Target, a DUF2171 domain-containing protein from Alphaproteobacteria, possibly a single domain of it: MFNDTKFRAAALIRPGMEVITSDGKRAGYVVSVNTGEIITRSPERHIALEWVRRVEDDVYLGLRAQQLMWE
Starting binder, a nanobody of 121 residues: QVQLVESGGGLVQAGGSLRLSCAASGYTFRILAMGWFRQAPGKEREGVAAMIFNNDVPLYADSVKGRFTISRDKGKNTVYLQMDSLKPEDTATYYCAANIPRSRNTNDIHWGQGTQVTVSS

Predicted starting complex, target first:
């Protein structure tokens, strides 16, 4: 789903921003934004733009850290 | 104030192609992204395609992936939407949109007047 919210968010996301879960945990740093996803490092994740709630100095998700468990 | 000038809409047979263009003018803040939204009567406006200017990353709605291609002129605030394999479902008013900073962490979307795309079966 591509709407006004995604258009706003995608334009503000920059490499090096930290990604923060809805429960306040760190989920890595933005490397790039590709079609529909944020790619992070430390750790590497592919996070759908639909989960982005807002972008400030950091990228805030509507997902809890447990929902992003990697392993 | 930013002004968006759209062109390229029209009537086309299903399976056909159209190319939309949109040029932004007016000197204010740097444009962060430009793209295309569409709205059919009785439906909500939906995003079609956008180009993020800081890294030239395209975004597409799932319904147009593989059929539409967004591109831009480097160094200009002009975007193009190549629409191929058009379907009657693509019939809508297409609006150019520009994403412009409003404050440190917020932005505004500026809209063109829209151009009609009608795809007949």
């Amino acid at each position: 789903m591509f709407n006004d919210t995604k258009f706003r968010a995608a334009a503000l996301i920059r490499p090096g921003m930290e990604v923060i879960t809805s429960d306040g945990k760190r989920a890595g740093y933005v490397v790039s934004v590709n079609t529909g996803e944020i790619i992070t490092r430390s750790p590497e994740r592919h996070i759908a733009l639909e989960w982005v709630r807002r972008v400030e100095d950091d990228v805030y998700l509507g997902l809890r850290a447990q929902q992003l468990m990697w392993e | 104030q930013v002004q968006l000038v759209e062109s390229g809409g029209g009537l086309v047979q299903a399976g056909g192609s159209l190319r939309l263009s949109c040029a932004a003018s007016g000197y204010t803040f740097r444009i962060l992204a430009m793209g295309w939204f569409r709205q059919a009567p009785g439906k909500e406006r939906e995003g079609v395609a956008a180009m993020i200017f800081n890294n030239d990353v395209p975004l597409y709605a799932d319904s147009v992936k593989g059929r539409f291609t967004i591109s831009r002129d480097k160094g200009k605030n002009t975007v193009y939407l190549q629409m191929d394999s058009l379907k009657p479902e693509d019939t809508a008013t297409y609006y150019c949109a520009a994403n412009i900073p409003r404050s440190r962490n917020t932005n505004d979307i500026h809209w063109g007047q829209g151009t009609q795309v009608t795809v007949s079966s």

Both chains are numbered sequentially from their first residue. Structures and binding outcomes alike are computed, the outcomes coming from a model's own judgement of each interface, and nothing here is measured.

The site on the target combines a helix, a strand and the loops beside them. The helix presents D4, F7, R8, A10, A11 and L12; the strand runs from V30 to N34; the loops add F2, N3, I13, R14, P15, T35, G36, E56 and D57. It is a largely greasy surface with charges around it, acidic at D4, E56 and D57 and basic at R8 and R14.

The starting nanobody meets this surface with all three CDRs and part of its framework. Binder F37, A50, A97 and I109 pack around target F7, while L32 and I52 lie against the small alanines of the helix. In CDR2, V57 packs on V33 and N34, and P58 makes a backbone hydrogen bond to T35. Two salt bridges, R45 to D4 and R104 to D57, engage the acidic groups, and N107 holds R8 through several hydrogen bonds. Each round below changes one or two binder residues in the incumbent, the best design so far.

The opening round makes the mutation N54I in CDR2. In the incumbent, N54 only grazes target I13 and R14. Of the two, the incumbent and the N54I variant, the better predicted binder is neither, and the incumbent stays. The new isoleucine packs on R14. It is greasier than asparagine, but the residue it replaces made little contact, so there was probably little to lose or gain.

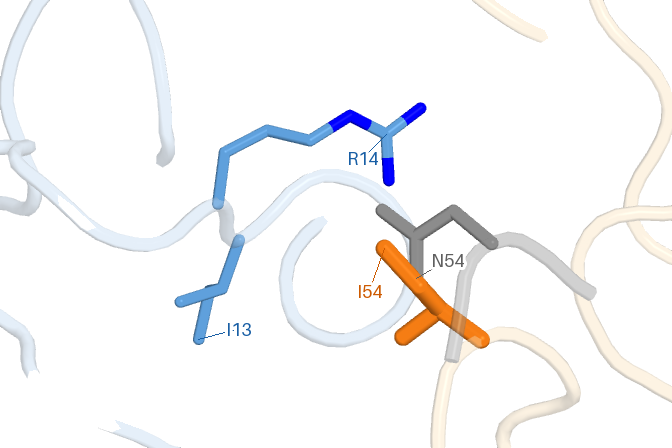
Close-up of N54I beside target residues I13 and R14, with the old side chain in gray, the new one in orange and the target's residues in blue. The close-ups each come from a single predicted structure, whose polar contacts are dashed; only those that persist from model to model count as bonds in the text.

The next round turns to CDR3 with A97L. A97 is a small residue packed on target F7. Carrying A97L, the binder is predicted to bind worse than the incumbent, which is kept. The model gives no pose for the variant that can be trusted, so its contacts are unknown. Leucine is as hydrophobic as the site could ask, which makes its extra bulk the likelier problem.

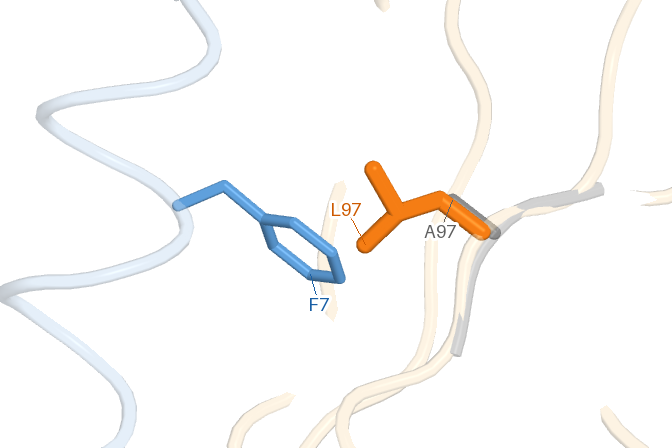
Close-up of A97L, laid onto the earlier design's pose, with target residue F7.

Two mutations now arrive together, M34F in CDR1 and V57R in CDR2. M34 brushes F7, while V57 packs on V33 and N34. Scoring the M34F and V57R pair suggests poorer binding to the target, and the incumbent stands. No reliable pose shows where either new side chain goes. Arginine brings size and a positive charge to a place where a small, neutral side chain had packed, a plausible cost, though the pair cannot be separated.

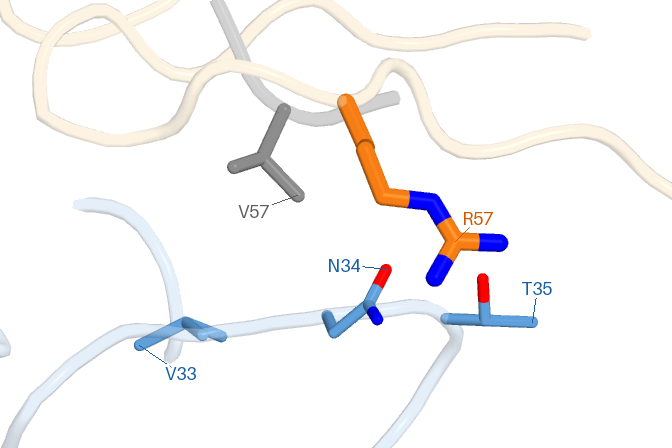
Close-up of V57R with target residues V33, N34 and T35.

The following round pairs A50V in CDR2 with I109P in CDR3. A50 packs on F2 and F7; I109 packs on D4, F7 and R8. Of the two, the incumbent and the A50V and I109P variant, the incumbent is the better predicted binder and remains in place. The variant's arrangement is too uncertain to read. One mutation adds bulk and the other removes some of a greasy side chain, and either could disturb the packing around F7.

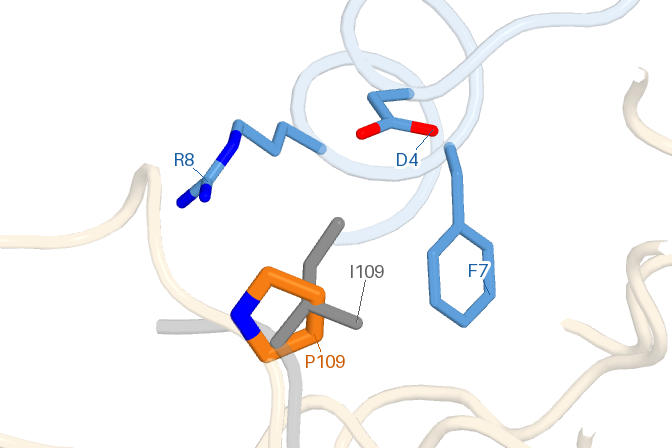
Close-up of I109P, laid onto the earlier design's pose, with target residues D4, F7 and R8.

T106S, in CDR3, is tried alone. T106 has no steady contact with the target. Carrying T106S, the binder is predicted to bind like the incumbent, which is retained. S106 makes no steady contact either. The change keeps the hydroxyl and trims a methyl group, and with nothing of the target in reach, a neutral result is what one would expect.

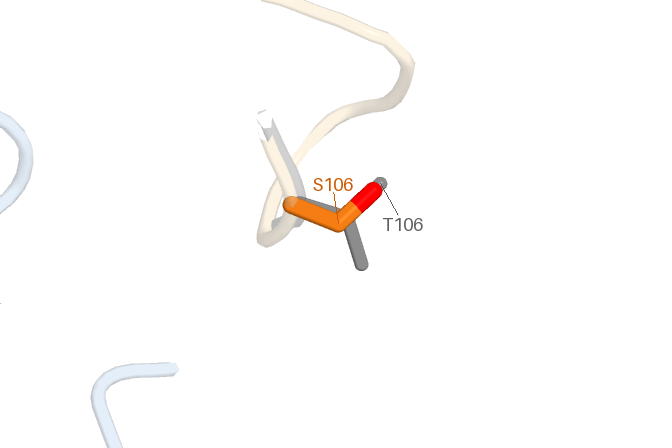
Close-up of T106S, where no target residue is close enough to be drawn.

Another pair follows, L59W in CDR2 and A98K in CDR3. L59 packs on target F2, and A98 has only a glancing contact with F7. Scoring L59W with A98K suggests poorer binding to the target, so neither mutation is carried forward. The predicted pose is not dependable enough to say what W59 or K98 touches. Both side chains are much larger than those they replace, and lysine adds a charge near a greasy residue; the blame could lie with either or both.

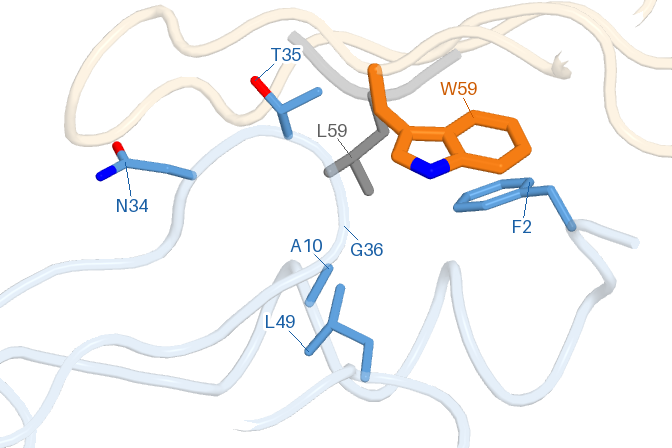
Close-up of L59W with target residues F2, A10, N34, T35, G36 and L49.

P58D changes a CDR2 residue whose backbone hydrogen-bonds to T35. Of the two, the incumbent and the P58D variant, neither is the better predicted binder, and the incumbent stays. D58 keeps the same backbone hydrogen bond. Since that bond does not use the side chain, replacing proline with a charged residue probably leaves the main interaction here untouched.

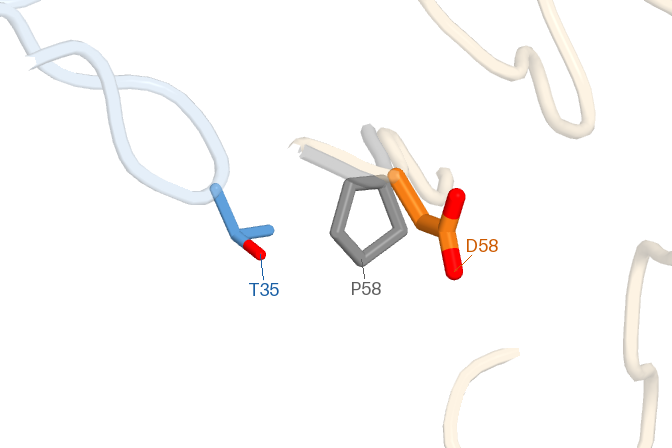
Close-up of P58D with target residue T35.

In the next round, N55F in CDR2 is joined by N107G in CDR3. N55 scarcely meets V33, whereas N107 is busy: it packs on R8 and hydrogen-bonds to it through both backbone and side chain. Carrying N55F and N107G, the binder is predicted to bind better than the incumbent, and it becomes the new incumbent. F55 now packs on I13, R14, P15, V30, V31, S32 and V33. The neighbouring N54 gains side-chain hydrogen bonds to the backbones of A11 and I13, and A33 now packs on A11. There are losses too: G107 merely grazes R8 and L12, I52 no longer packs on A11, and N99 gives up a hydrogen bond to the backbone of F7. A large aromatic side chain on a mostly hydrophobic patch is the likely source of the gain, but the two mutations were not tested apart.

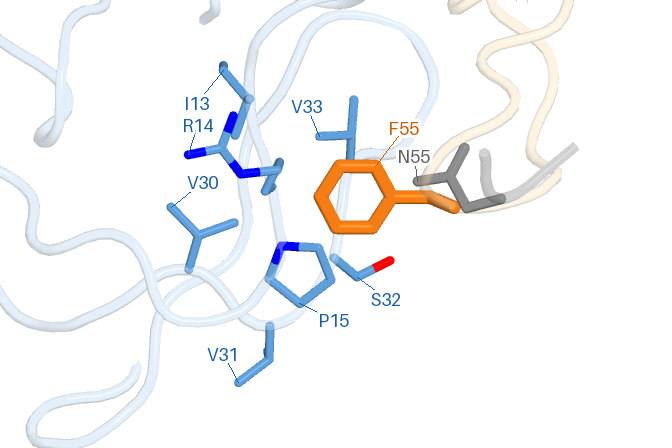
Close-up of N55F with target residues I13, R14, P15, V30, V31, S32 and V33.

On this new background, G35L in CDR1 is combined with I109V in CDR3. G35 lightly touches F7, and I109 packs on F7 and R8. Scoring the G35L and I109V pair suggests poorer binding to the target, and the incumbent is unchanged. Again there is no pose firm enough to interpret. Leucine puts a side chain where glycine had none, while valine is slightly smaller than isoleucine; the first is the more drastic change, but the result does not assign the loss.

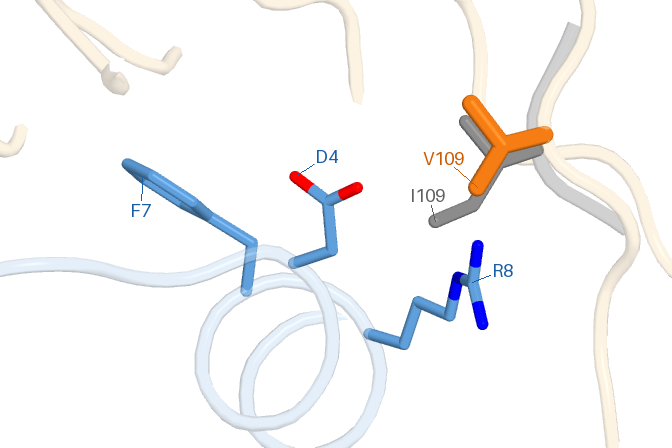
Close-up of I109V with target residues D4, F7 and R8.

M34L in CDR1 and A97P in CDR3 come next, both beside F7. M34 grazes that residue and A97 packs on it. Of the two, the incumbent and the M34L and A97P variant, neither is predicted to bind better, and the incumbent holds its place. L34 grazes F7 as before and P97 still packs on it, though A33 loses its packing on A11. Both replacements are nonpolar and keep the contacts of the residues they replace, which fits a neutral outcome.

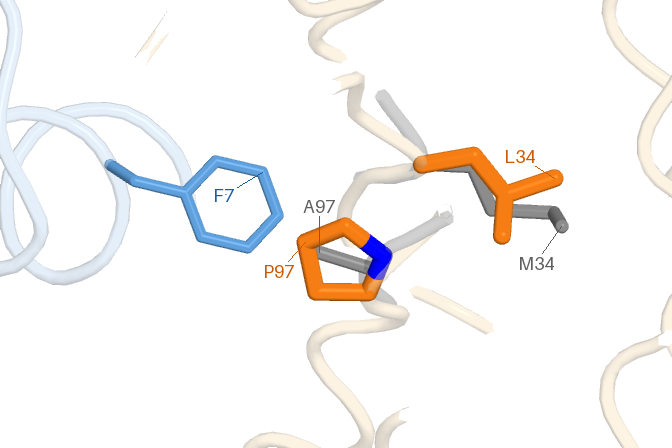
Close-up of A97P and M34L with target residue F7.

The next pair is V57S in CDR2 and N99V in CDR3. V57 packs on V33; N99 packs on F7 and A11. Carrying V57S and N99V, the binder is predicted to bind far better than the incumbent, and it takes over as the new one. S57 still packs on V33 and adds a side-chain hydrogen bond to that residue's backbone. V99 packs on F7, R8 and A11. Elsewhere, R104 gains a backbone hydrogen bond to R14, and N105 a side-chain one to the same arginine. F55 loses its packing on V31, and L59 and K65 lose theirs on T35. The likely logic is a matching of polarity, with a small hydroxyl near exposed backbone and a greasy side chain near F7 and A11, but the large gain belongs to the pair.

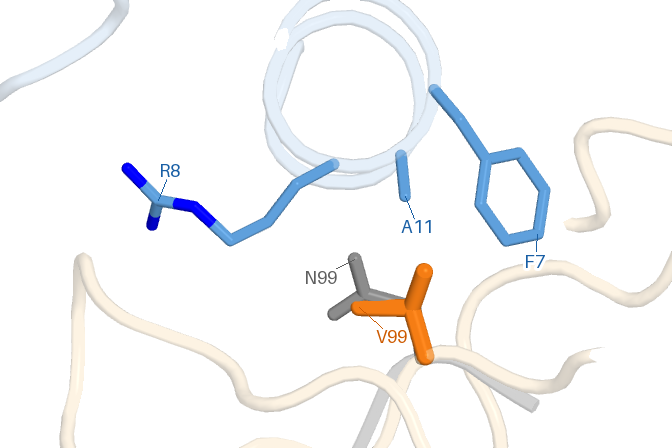
Close-up of N99V with target residues F7, R8 and A11.

A50G and S57D, both in CDR2, are then made together. A50 packs on F2 and F7, and S57 has the contacts with V33 just described. Scoring A50G with S57D suggests poorer binding to the target, and the incumbent stays. G50 only skims F2 and F7. D57 of the binder hydrogen-bonds to N34 and packs on it, in place of the contacts with V33. N54 loses its hydrogen bond to the backbone of A11, L59 its packing on F2, and A97 its packing on F7. Removing a methyl group from a greasy contact probably hurts, and the new charge may as well.

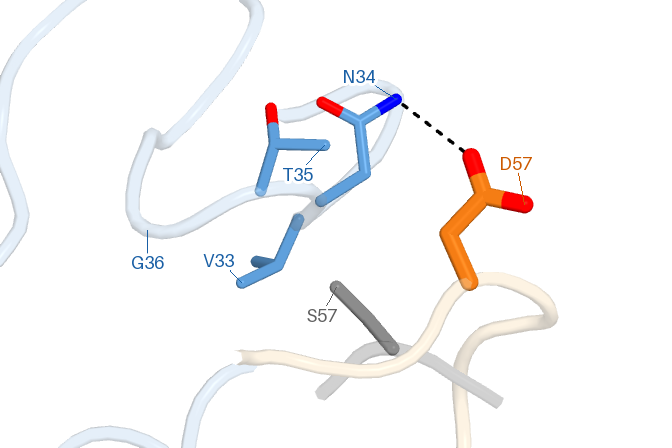
Close-up of S57D with target residues V33, N34, T35 and G36.

L32F in CDR1 is next paired with P58D, seen earlier on its own. L32 packs on A11, and P58 now only brushes T35 and G36. Of the two, the incumbent and the L32F and P58D variant, the incumbent is the better predicted binder and is kept. F32 packs on both A11 and L12, while D58 just reaches T35. R104 also moves away from the like charge of R14, which ought to help if anything. The contacts do not explain this drop.

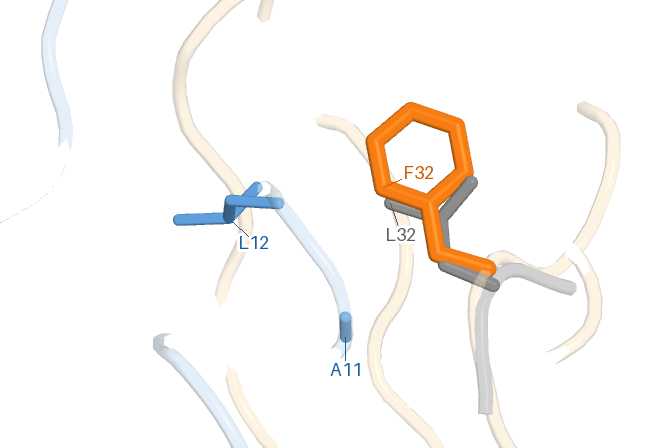
Close-up of L32F with target residues A11 and L12.

V99P and N105S both fall in CDR3. V99 packs on F7, R8 and A11; N105 hydrogen-bonds to R14 and D57 and packs on E56. Carrying V99P and N105S, the binder is predicted to bind worse than the incumbent, which remains. P99 packs on the same three residues as V99. S105 keeps none of the listed contacts of N105 and instead makes a backbone hydrogen bond to R8, as does I100. R104 loses its backbone hydrogen bond to R14 and its closeness to that like charge, and I109 no longer packs on R8. The shorter side chain of serine may be unable to replace asparagine's polar contacts, though proline's share is unknown.

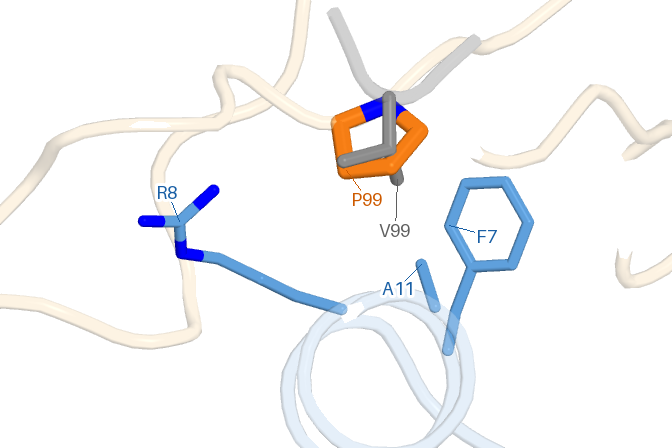
Close-up of V99P with target residues F7, R8 and A11.

F55M and S57Q return to CDR2. F55 packs on I13, R14, P15, S32 and V33, and S57 still has its hydrogen bond and packing at V33. Scoring F55M with S57Q suggests poorer binding to the target, and the incumbent is kept. M55 packs on the same five residues, but Q57 keeps only the packing on V33. L59 regains contact with T35, while N54 loses its hydrogen bond to the backbone of A11. Lost hydrogen bonds, and perhaps the lost aromatic ring, are the likely costs.

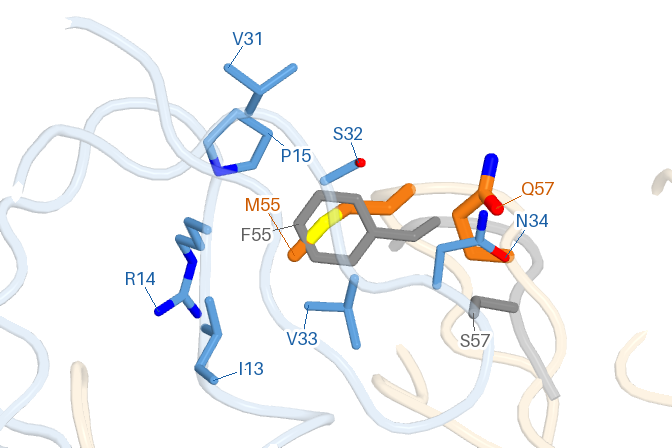
Close-up of F55M and S57Q with target residues I13, R14, P15, V31, S32, V33 and N34.

I52L, again in CDR2, stands alone. I52 packs on A10. Of the two, the incumbent and the I52L variant, the variant is the better predicted binder and becomes the incumbent. L52 packs on A10 just as I52 did. The two side chains are equally greasy and differ only in shape, so a better fit is possible, but the listed contacts do not show why the prediction improves.

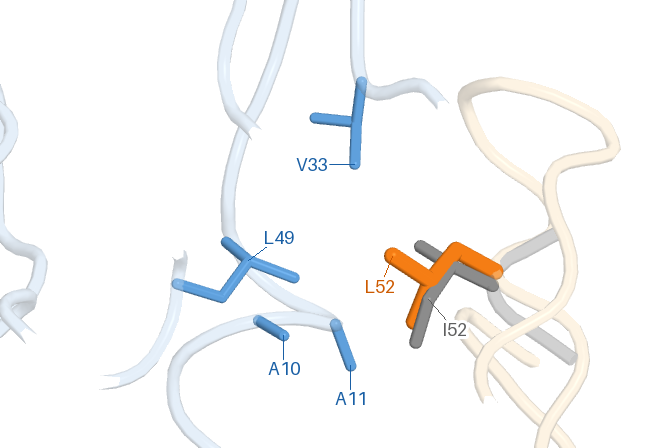
Close-up of I52L with target residues A10, A11, V33 and L49.

The overall best design is therefore the one carrying I52L, N55F, V57S, N99V and N107G, predicted to bind far better than the starting nanobody: QVQLVESGGGLVQAGGSLRLSCAASGYTFRILAMGWFRQAPGKEREGVAAMLFNFDSPLYADSVKGRFTISRDKGKNTVYLQMDSLKPEDTATYYCAAVIPRSRNTGDIHWGQGTQVTVSS

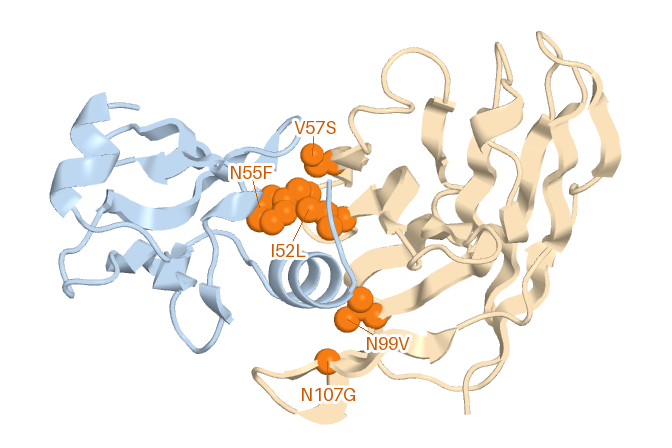
The whole final complex, with the target in pale blue, the binder in pale orange and the side chains that differ from the start as orange spheres.

What the predictions favor is a binder that is greasy in the middle, polar where it can reach backbone, and charged only opposite an opposite charge. Around target F7, they favor small or medium nonpolar side chains: alanine at 50 and 97, valine at 99 and isoleucine at 109. Leucine at 97 is disfavored on its own evidence, whereas proline there is tolerated alongside M34L. Changes at 50 and 109 lose only in pairs, so the warning there is softer.

Position 55 appears to want a large aromatic side chain against I13, R14, P15 and the strand, although phenylalanine was never tested alone. Position 57 suits a small, uncharged residue, with serine able to bond to the backbone of V33; arginine, aspartate and glutamine all appear in losing pairs. Leucine at 52 is the one gain seen in isolation. Asparagine at 54 and 105 offers useful hydrogen bonds in the final pose, and arginines at 45 and 104 pair with D4 and D57. Positions 58 and 106 look forgiving when changed alone. The things to avoid are added bulk beside F7 and charge placed against the strand at V33 and N34.